# A nanobody against a Bacillaceae manganese transport regulator

The target, a manganese transport regulator from Bacillaceae: MASPSEEKYLEEIYYAVLKNGYTSVTEMAISLNVSVSSVTKMVQKLSKEGYLYYKRYEKIRMTEKGLLKGETLAYNHQILEEFFHLIELDKDQIPQEVANIEYHISGNAVSKIRDFISKEKYEVN

The starting nanobody: QVQLQESGGGLVQAGGSLRLSCAASGSLPVLKAMGWYRQAPGKQRELVAAILTLGVARYANSVKGRFTISRDNAANTVYLQMNSLKPEDTAVYYCNVELYAGPLHSEHYWGQGTQVTVSS

Here is the predicted structure of the unmutated complex.
Amino acid sequence: MASPSEEKYLEEIYYAVLKNGYTSVTEMAISLNVSVSSVTKMVQKLSKEGYLYYKRYEKIRMTEKGLLKGETLAYNHQILEEFFHLIELDKDQIPQEVANIEYHISGNAVSKIRDFISKEKYEVN
Amino acid sequence: QVQLQESGGGLVQAGGSLRLSCAASGSLPVLKAMGWYRQAPGKQRELVAAILTLGVARYANSVKGRFTISRDNAANTVYLQMNSLKPEDTAVYYCNVELYAGPLHSEHYWGQGTQVTVSS
């Protein structure tokens, strides 16, 4: 089971891979606002765990396991963000509130939140 | 690539109605929102209405209660029903699709714009 720190990396990598087919250590360092050495270490770990294809000086790609995990994480992110819009949390605060909880909430809880959102049409500002 | 095709603008008397539509085609891998922005001469582009993936709708205060956004998910088409139109609603209306590019980043794709003119 991926840790919250691993999930943060996997989700970021997922969006980049969906756009371009791949990403890089340098791009991830910028996106995650961490050092290149930290990214390299995590990407090597995630590769060993079967989520990524990575070799030194090469592009980062995702395995099928990685893509499935990334898809789940992206889905959870969308549900949580839409939930905070629904309950009218200040728009500027929503990204940080999602980031605070998204890797710590269970899939069952997210599923219940999705069911709640889907039952009603809501209008927010 | 995302391609947007807008229709439904035009000239209408104050108090009248218009319905805008926008069909999106191409790849929408992680859709965040679809909606409409508008820009009147000399003003900044502003959000009019957006609909999120599970159907939560957002409206500018100036249009709430008069405009209704809806989406046909099967056709990837968003609609804006504009009722009780006022001269102040006169603007170019732009369809917008917002896709996630990261957890904290999104990319906006825009239509060419359709003119809505409300005469008094």
């Amino acid at each position: 089971m991926a840790s919250p720190s691993e999930e943060k990396y996997l989700e970021e990598i997922y969006y980049a891979v969906l756009k371009n087919g791949y990403t890089s250590v340098t791009e991830m360092a910028i996106s995650l606002n961490v050092s290149v050495s930290s990214v390299t270490k995590m990407v090597q770990k995630l590769s060993k765990e079967g989520y990524l294809y990575y070799k030194r000086y090469e592009k980062i790609r995702m395995t099928e396991k990685g893509l499935l995990k990334g898809e789940t994480l992206a889905y959870n992110h969308q549900i949580l963000e839409e939930f905070f819009h629904l309950i009218e949390l200040d728009k500027d605060q929503i990204p940080q509130e999602v980031a605070n909880i998204e890797y710590h909430i269970s899939g069952n809880a997210v599923s219940k939140i999705r069911d709640f959102i889907s039952k009603e049409k809501y209008e927010v500002n | 690539q995302v391609q947007l095709q807008e229709s439904g603008g035009g000239l209408v008397q104050a108090g009248g109605s218009l319905r805008l539509s926008c069909a999106a085609s191409g790849s929408l891998p992680v859709l965040k929102a679809m909606g409409w922005y508008r820009q009147a001469p000399g003003k900044q582009r502003e959000l009019v209405a957006a609909i999120l993936t599970l159907g939560v709708a957002r409206y500018a205060n100036s249009v709430k209660g008069r405009f209704t956004i809806s989406r046909d998910n099967a056709a990837n088409t968003v609609y804006l029903q504009m009722n009780s139109l006022k001269p102040e609603d006169t603007a170019v209306y732009y369809c917008n699709v917002e896709l996630y590019a990261g957890p904290l980043h999104s990319e906006h794709y825009w239509g060419q714009g359709t003119q809505v003119t409300v005469s008094s």

The site is mostly helical, taking in the target's Glu11 to Lys19 and Tyr75 to Leu86, with a loop around Leu89. The nanobody's CDR1 lies against Tyr15 and Glu81, CDR2 against Glu82 and His85, and CDR3 reaches from Glu12 to His77 and Pro95. Numbering is sequential along each chain, not by an antibody scheme.

All structures here are models, and each outcome is a prediction from scoring them, not a measurement. Every variant mutates the nanobody and is compared with the template, the best design up to that point.

## The CDR3 tip

What happens when alanine 101 to glycine is combined with glycine 102 to tyrosine?

Predicted binding is greatly reduced. Both original residues only graze the target's Tyr15, and the variant cannot be placed on the target reliably. A bulky ring may crowd the turn, or the new glycine may loosen it, but the two effects cannot be separated.

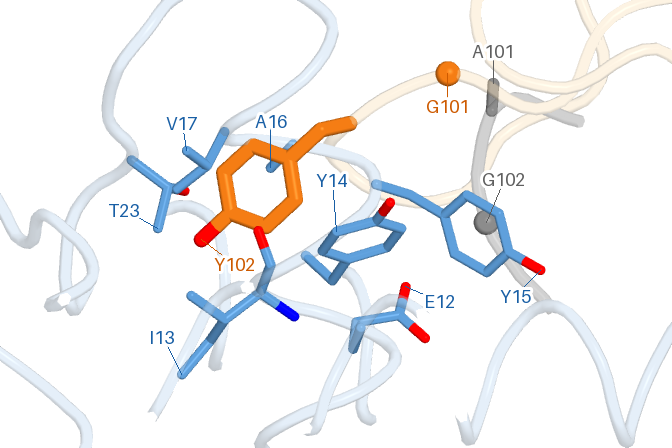
Glycine 102 to tyrosine and alanine 101 to glycine, laid onto the earlier pose near target Glu12, Tyr15 and Ala16, with old side chains gray, new ones orange and target residues blue. Dashes in these pictures mark polar contacts in a single prediction; the text counts only contacts that most of the models share.

How does proline 103 to serine fare?

It is expected to be a stronger binder and becomes the template. Proline rests against the target's Glu11, Glu12 and Tyr15, with a backbone hydrogen bond to His77. Serine keeps that bond and adds backbone and side-chain hydrogen bonds to Glu12. Its hydroxyl and backbone NH, both absent in proline, probably suit this acidic patch.

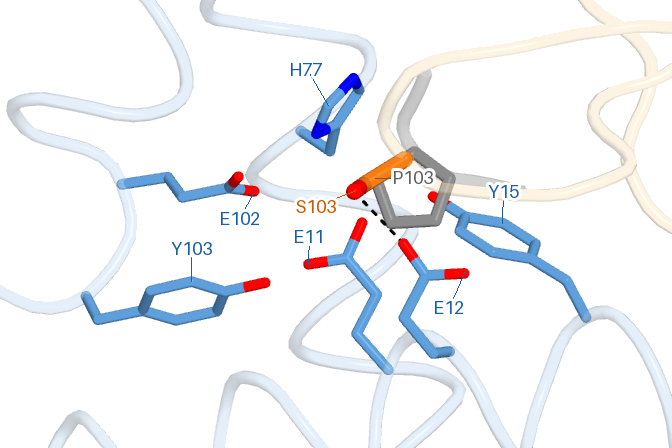
Proline 103 to serine, with target Glu11, Glu12, Tyr15 and His77.

## CDR2 along the Glu82 helix

What does valine 56 to alanine do?

It is predicted to diminish binding. The backbone hydrogen bond to the target's Glu82 survives, but alanine no longer reaches His85 and Leu86. Valine's branched side chain seems to supply useful nonpolar contact.

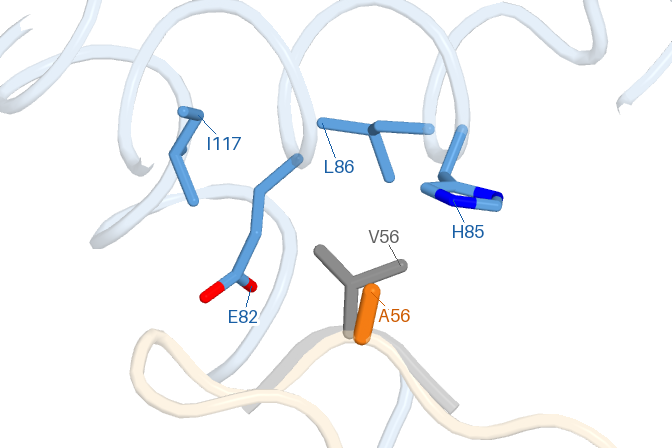
Valine 56 to alanine, with target Glu82, His85 and Leu86.

What about leucine 54 to asparagine together with arginine 58 to alanine?

This variant is far inferior by the score, and its model settles on no dependable position. In the template, Leu54 nestles against the target's Ile79, Glu82 and Ile117, while Arg58 lies on His85, near the like-charged Lys91. Making the first polar or shortening the second could each be responsible.

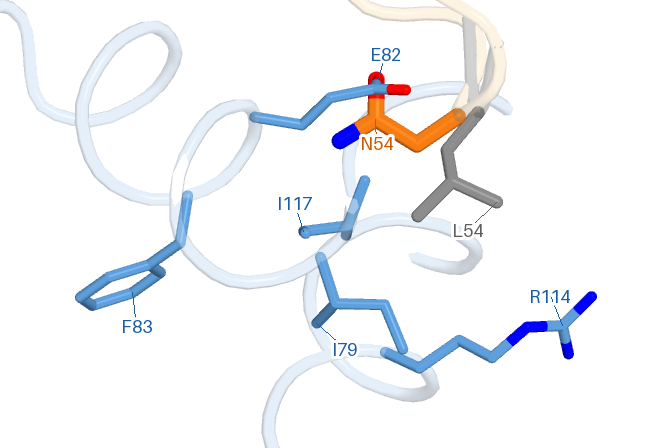
Leucine 54 to asparagine, laid onto the earlier pose near target Ile79, Glu82 and Ile117.

What follows from leucine 52 to phenylalanine?

Predicted binding is improved, and Phe52 joins Ser103 in the template. The ring touches the same target residues as leucine, Glu82 and His85, but its surroundings change. The nanobody gains hydrogen bonds from Leu31 to Gln78, Thr53 to Glu82 and Arg58 to the Leu89 backbone. Arg58 is no longer close to the target's Lys91, and Ser103 gives up its bond to His77. The broader side chain may seat CDR2 more favorably.

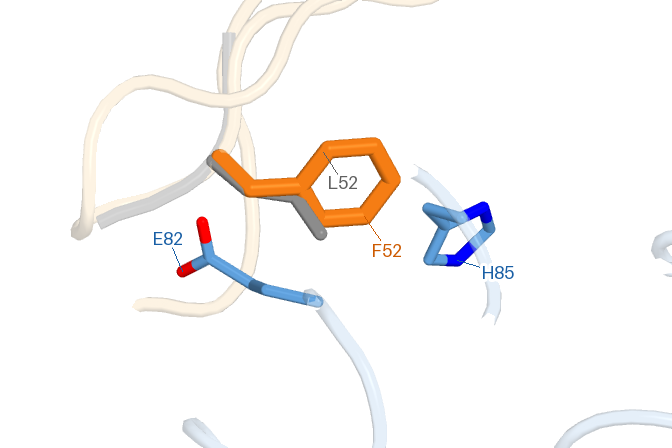
Leucine 52 to phenylalanine, with target Glu82 and His85.

## CDR1 and the edges of CDR2

Does proline 29 to isoleucine matter?

Predicted binding is essentially unchanged, so the template keeps proline. Either residue leans on the target's Leu18. Ser103 regains its bond to His77, while Val30 loses touch with Leu18 and Leu54 with Tyr75, and these shifts may cancel.

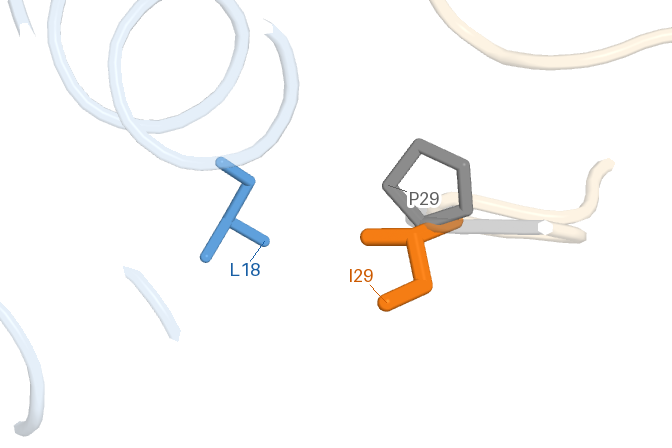
Proline 29 to isoleucine, with target Leu18.

How does arginine 58 to lysine compare?

It is about level with the template by the score and is not adopted. Arginine lies against the target's His85 and Glu88 and hydrogen-bonds to His85 and the Leu89 backbone. Lysine merely rests on His85. The nanobody also loses Thr53's side-chain bond to Glu82 and Lys64's salt bridge to Glu88, though Ser103 bonds to His77 again. Those losses cost little, so a long, positive side chain may matter more than any single bond.

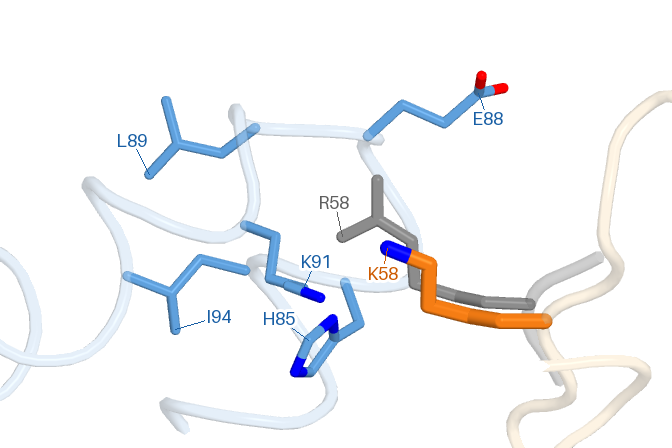
Arginine 58 to lysine, with target His85, Glu88 and Leu89.

What is the effect of lysine 32 to asparagine?

The variant is expected to be a weaker binder. A salt bridge with the target's Glu81 becomes a neutral hydrogen bond, and Leu54 slips off Tyr75. Glu81 appears to prefer an oppositely charged partner.

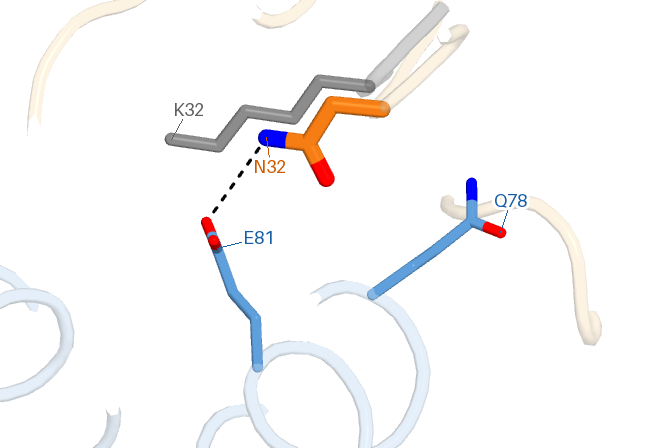
Lysine 32 to asparagine, with target Gln78 and Glu81.

And glycine 55 to aspartate?

Predicted binding stays much the same, and glycine remains. Aspartate forms a salt bridge with the target's Lys121, but the backbone bonds from positions 55 and 56 to Glu82 disappear, as does Leu54's contact with Tyr75. The new charge pair plausibly just offsets those losses.

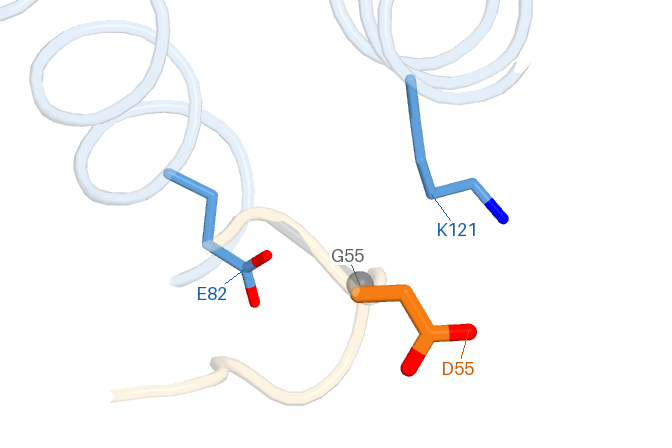
Glycine 55 to aspartate, with target Glu82 and Lys121.

## The CDR3 turn and the His85 flank

What comes of serine 103 to threonine?

The score hardly moves, so serine stays. Threonine keeps both kinds of hydrogen bond to the target's Glu12 and adds contact with Glu11 and Glu12, while Leu31 loses its bond to Gln78. The shared hydroxyl is probably the useful feature.

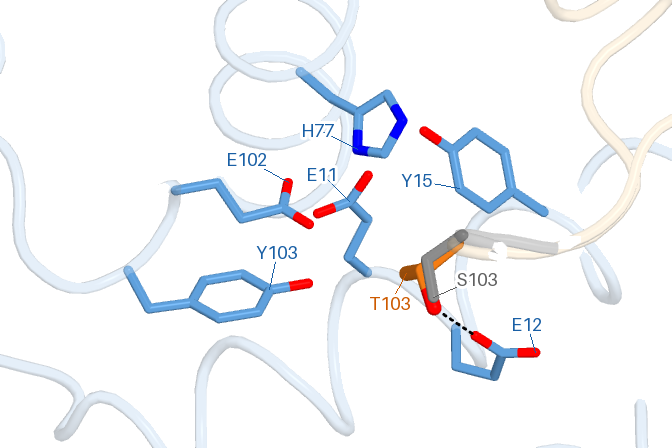
Serine 103 to threonine, with target Glu11, Glu12 and His77.

How does arginine 58 to tyrosine turn out?

It is inferior by the score. Tyrosine only brushes the target's Lys91, abandoning arginine's contacts with His85, Glu88 and Leu89. The bonds from Thr53 to Glu82 and Lys64 to Glu88 also go, but lysine loses those without penalty. The likelier causes are the missing positive charge and the lost hold on His85.

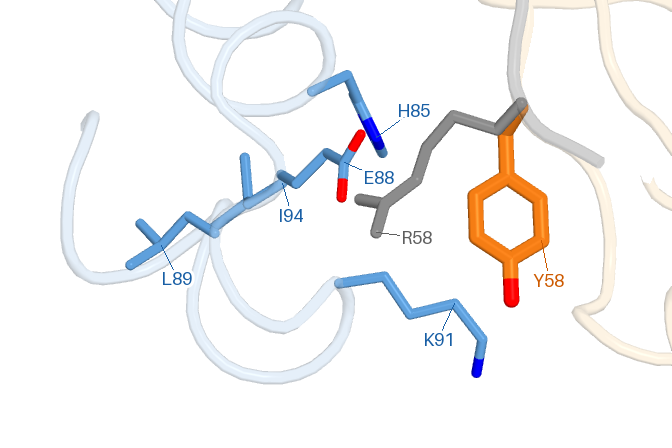
Arginine 58 to tyrosine, with target His85, Glu88 and Lys91.

What does glycine 102 to proline bring?

It is predicted to diminish binding sharply. Proline touches more of the target than glycine does, settling against Glu12, Tyr15 and Ala16, and Ser103 now meets the target's Ser31. However, the nanobody's Leu31, Leu54 and Leu104 lose their links to Gln78, Tyr75 and Pro95, respectively. A rigid ring may distort the turn at the expense of the wider interface.

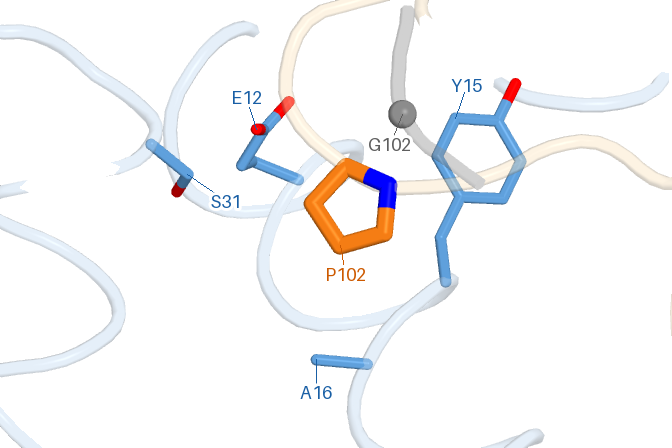
Glycine 102 to proline, with target Glu12, Tyr15 and Ala16.

And glycine 102 to leucine?

This variant is expected to be a much weaker binder. Leucine finds no lasting contact, and the nanobody shifts on the target. Leu31 and Tyr100 lose their contacts with Gln78, and Ser103 loses its side-chain bond to Glu12. Together with the proline and tyrosine variants, this suggests that the turn needs glycine's small size or backbone freedom.

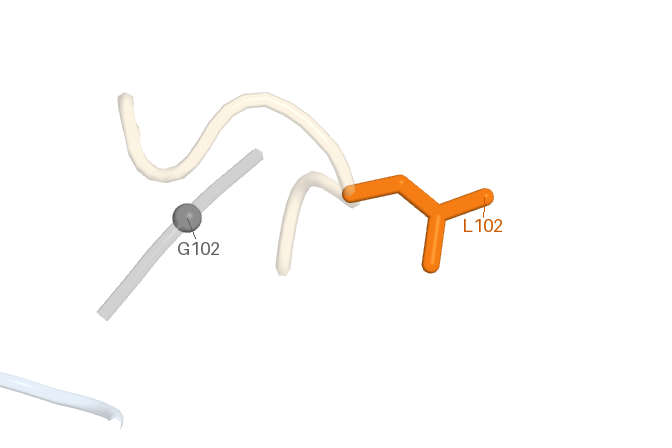
Glycine 102 to leucine, with the old binder laid onto the new pose and no target residue near enough to draw.

What happens with valine 56 to glutamate?

Predicted binding falls steeply. Glutamate still touches the target's Leu86 but loses valine's contacts with Glu82 and His85, including the backbone bond. Arg58 switches from the backbone of Leu89 to that of His85, and Thr53 and Lys64 lose bonds to Glu82 and Glu88. Like alanine, glutamate covers this patch poorly, and it probably also repels Glu82.

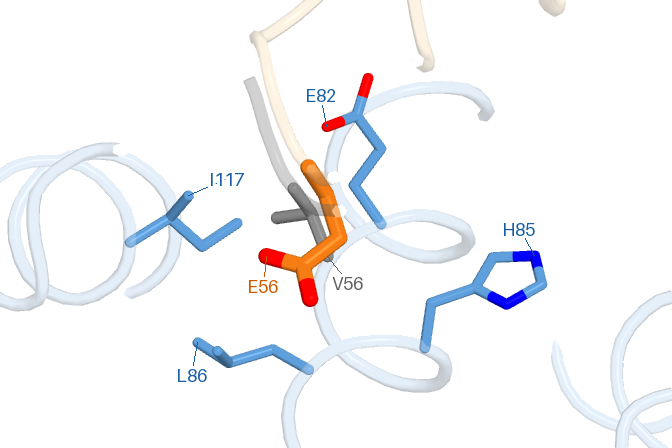
Valine 56 to glutamate, with target Glu82, His85 and Leu86.

Where does arginine 58 to leucine lead?

It is far inferior by the score, and the modelled placement is too uncertain to read contacts from. Leucine has no charge and cannot make arginine's side-chain hydrogen bonds to the target's His85 and Leu89. This fits the inference that the position prefers something long and basic.

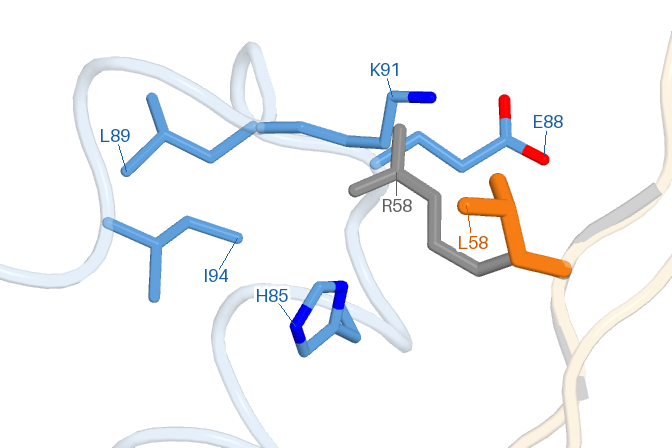
Arginine 58 to leucine, laid onto the earlier pose near target His85, Glu88 and Leu89.

## CDR1 beside Leu18

What if proline 29 to isoleucine is paired with valine 30 to leucine?

The pair is predicted to boost binding, and both mutations are kept. Ile29 meets the target's Leu18 as proline does. Leu30 retains valine's contacts with Tyr15 and Leu18 and extends to Lys19. Because Ile29 alone makes no clear difference, leucine's longer reach likely supplies the gain, though it may depend on having Ile29 beside it.

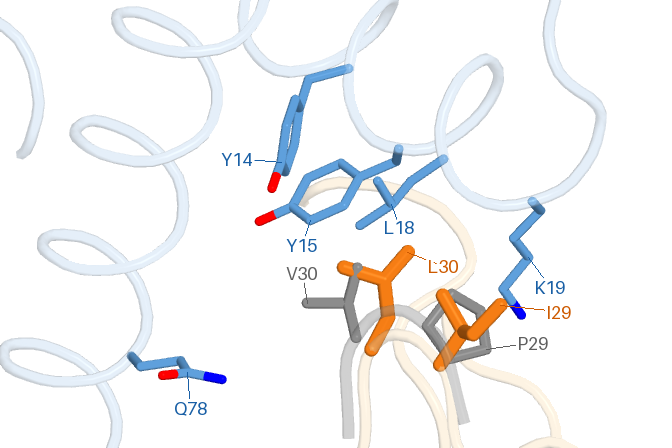
Valine 30 to leucine and proline 29 to isoleucine, with target Tyr15, Leu18 and Lys19.

## The whole interface

The best design carries Ile29, Leu30, Phe52 and Ser103. It is far superior to the starting nanobody by the score, and its interface is modelled with confidence.

Its sequence: QVQLQESGGGLVQAGGSLRLSCAASGSLILLKAMGWYRQAPGKQRELVAAIFTLGVARYANSVKGRFTISRDNAANTVYLQMNSLKPEDTAVYYCNVELYAGSLHSEHYWGQGTQVTVSS

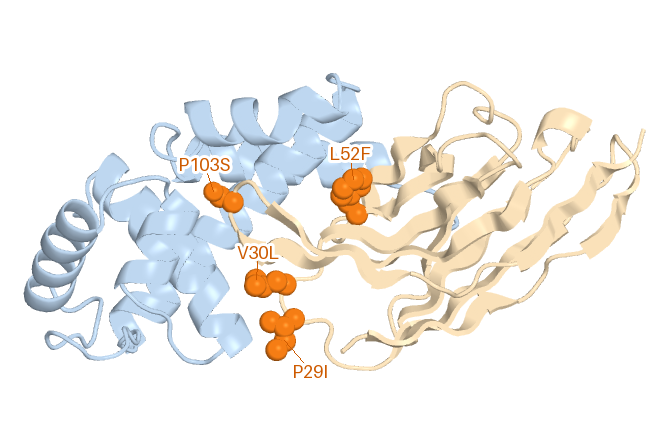
The final complex, with the target pale blue, the nanobody pale orange and side chains that differ from the start as orange spheres.

What does this target want from a binder?

The predictions favor a CDR2 whose backbone hydrogen-bonds to the target's Glu82 from positions 53 to 56, flanked by an aromatic ring at 52 and nonpolar valine at 56 over His85 and Leu86. Position 58 does best with arginine or lysine. In CDR1, they favor lysine at 32 opposite the target's Glu81, and Ile29 with Leu30 over the patch formed by Tyr15, Leu18 and Lys19. In CDR3, they favor glycine at 102 followed by serine or threonine to engage the target's Glu12. The nanobody's Leu54 and Tyr100 also make broad contact, though neither is tested alone.

The changes to avoid, by these predictions, are bulk or rigidity at 102, a shortened or acidic side chain at 56, and loss of positive charge at 32 or 58. A new contact may achieve nothing if it displaces those already holding the loops on the target.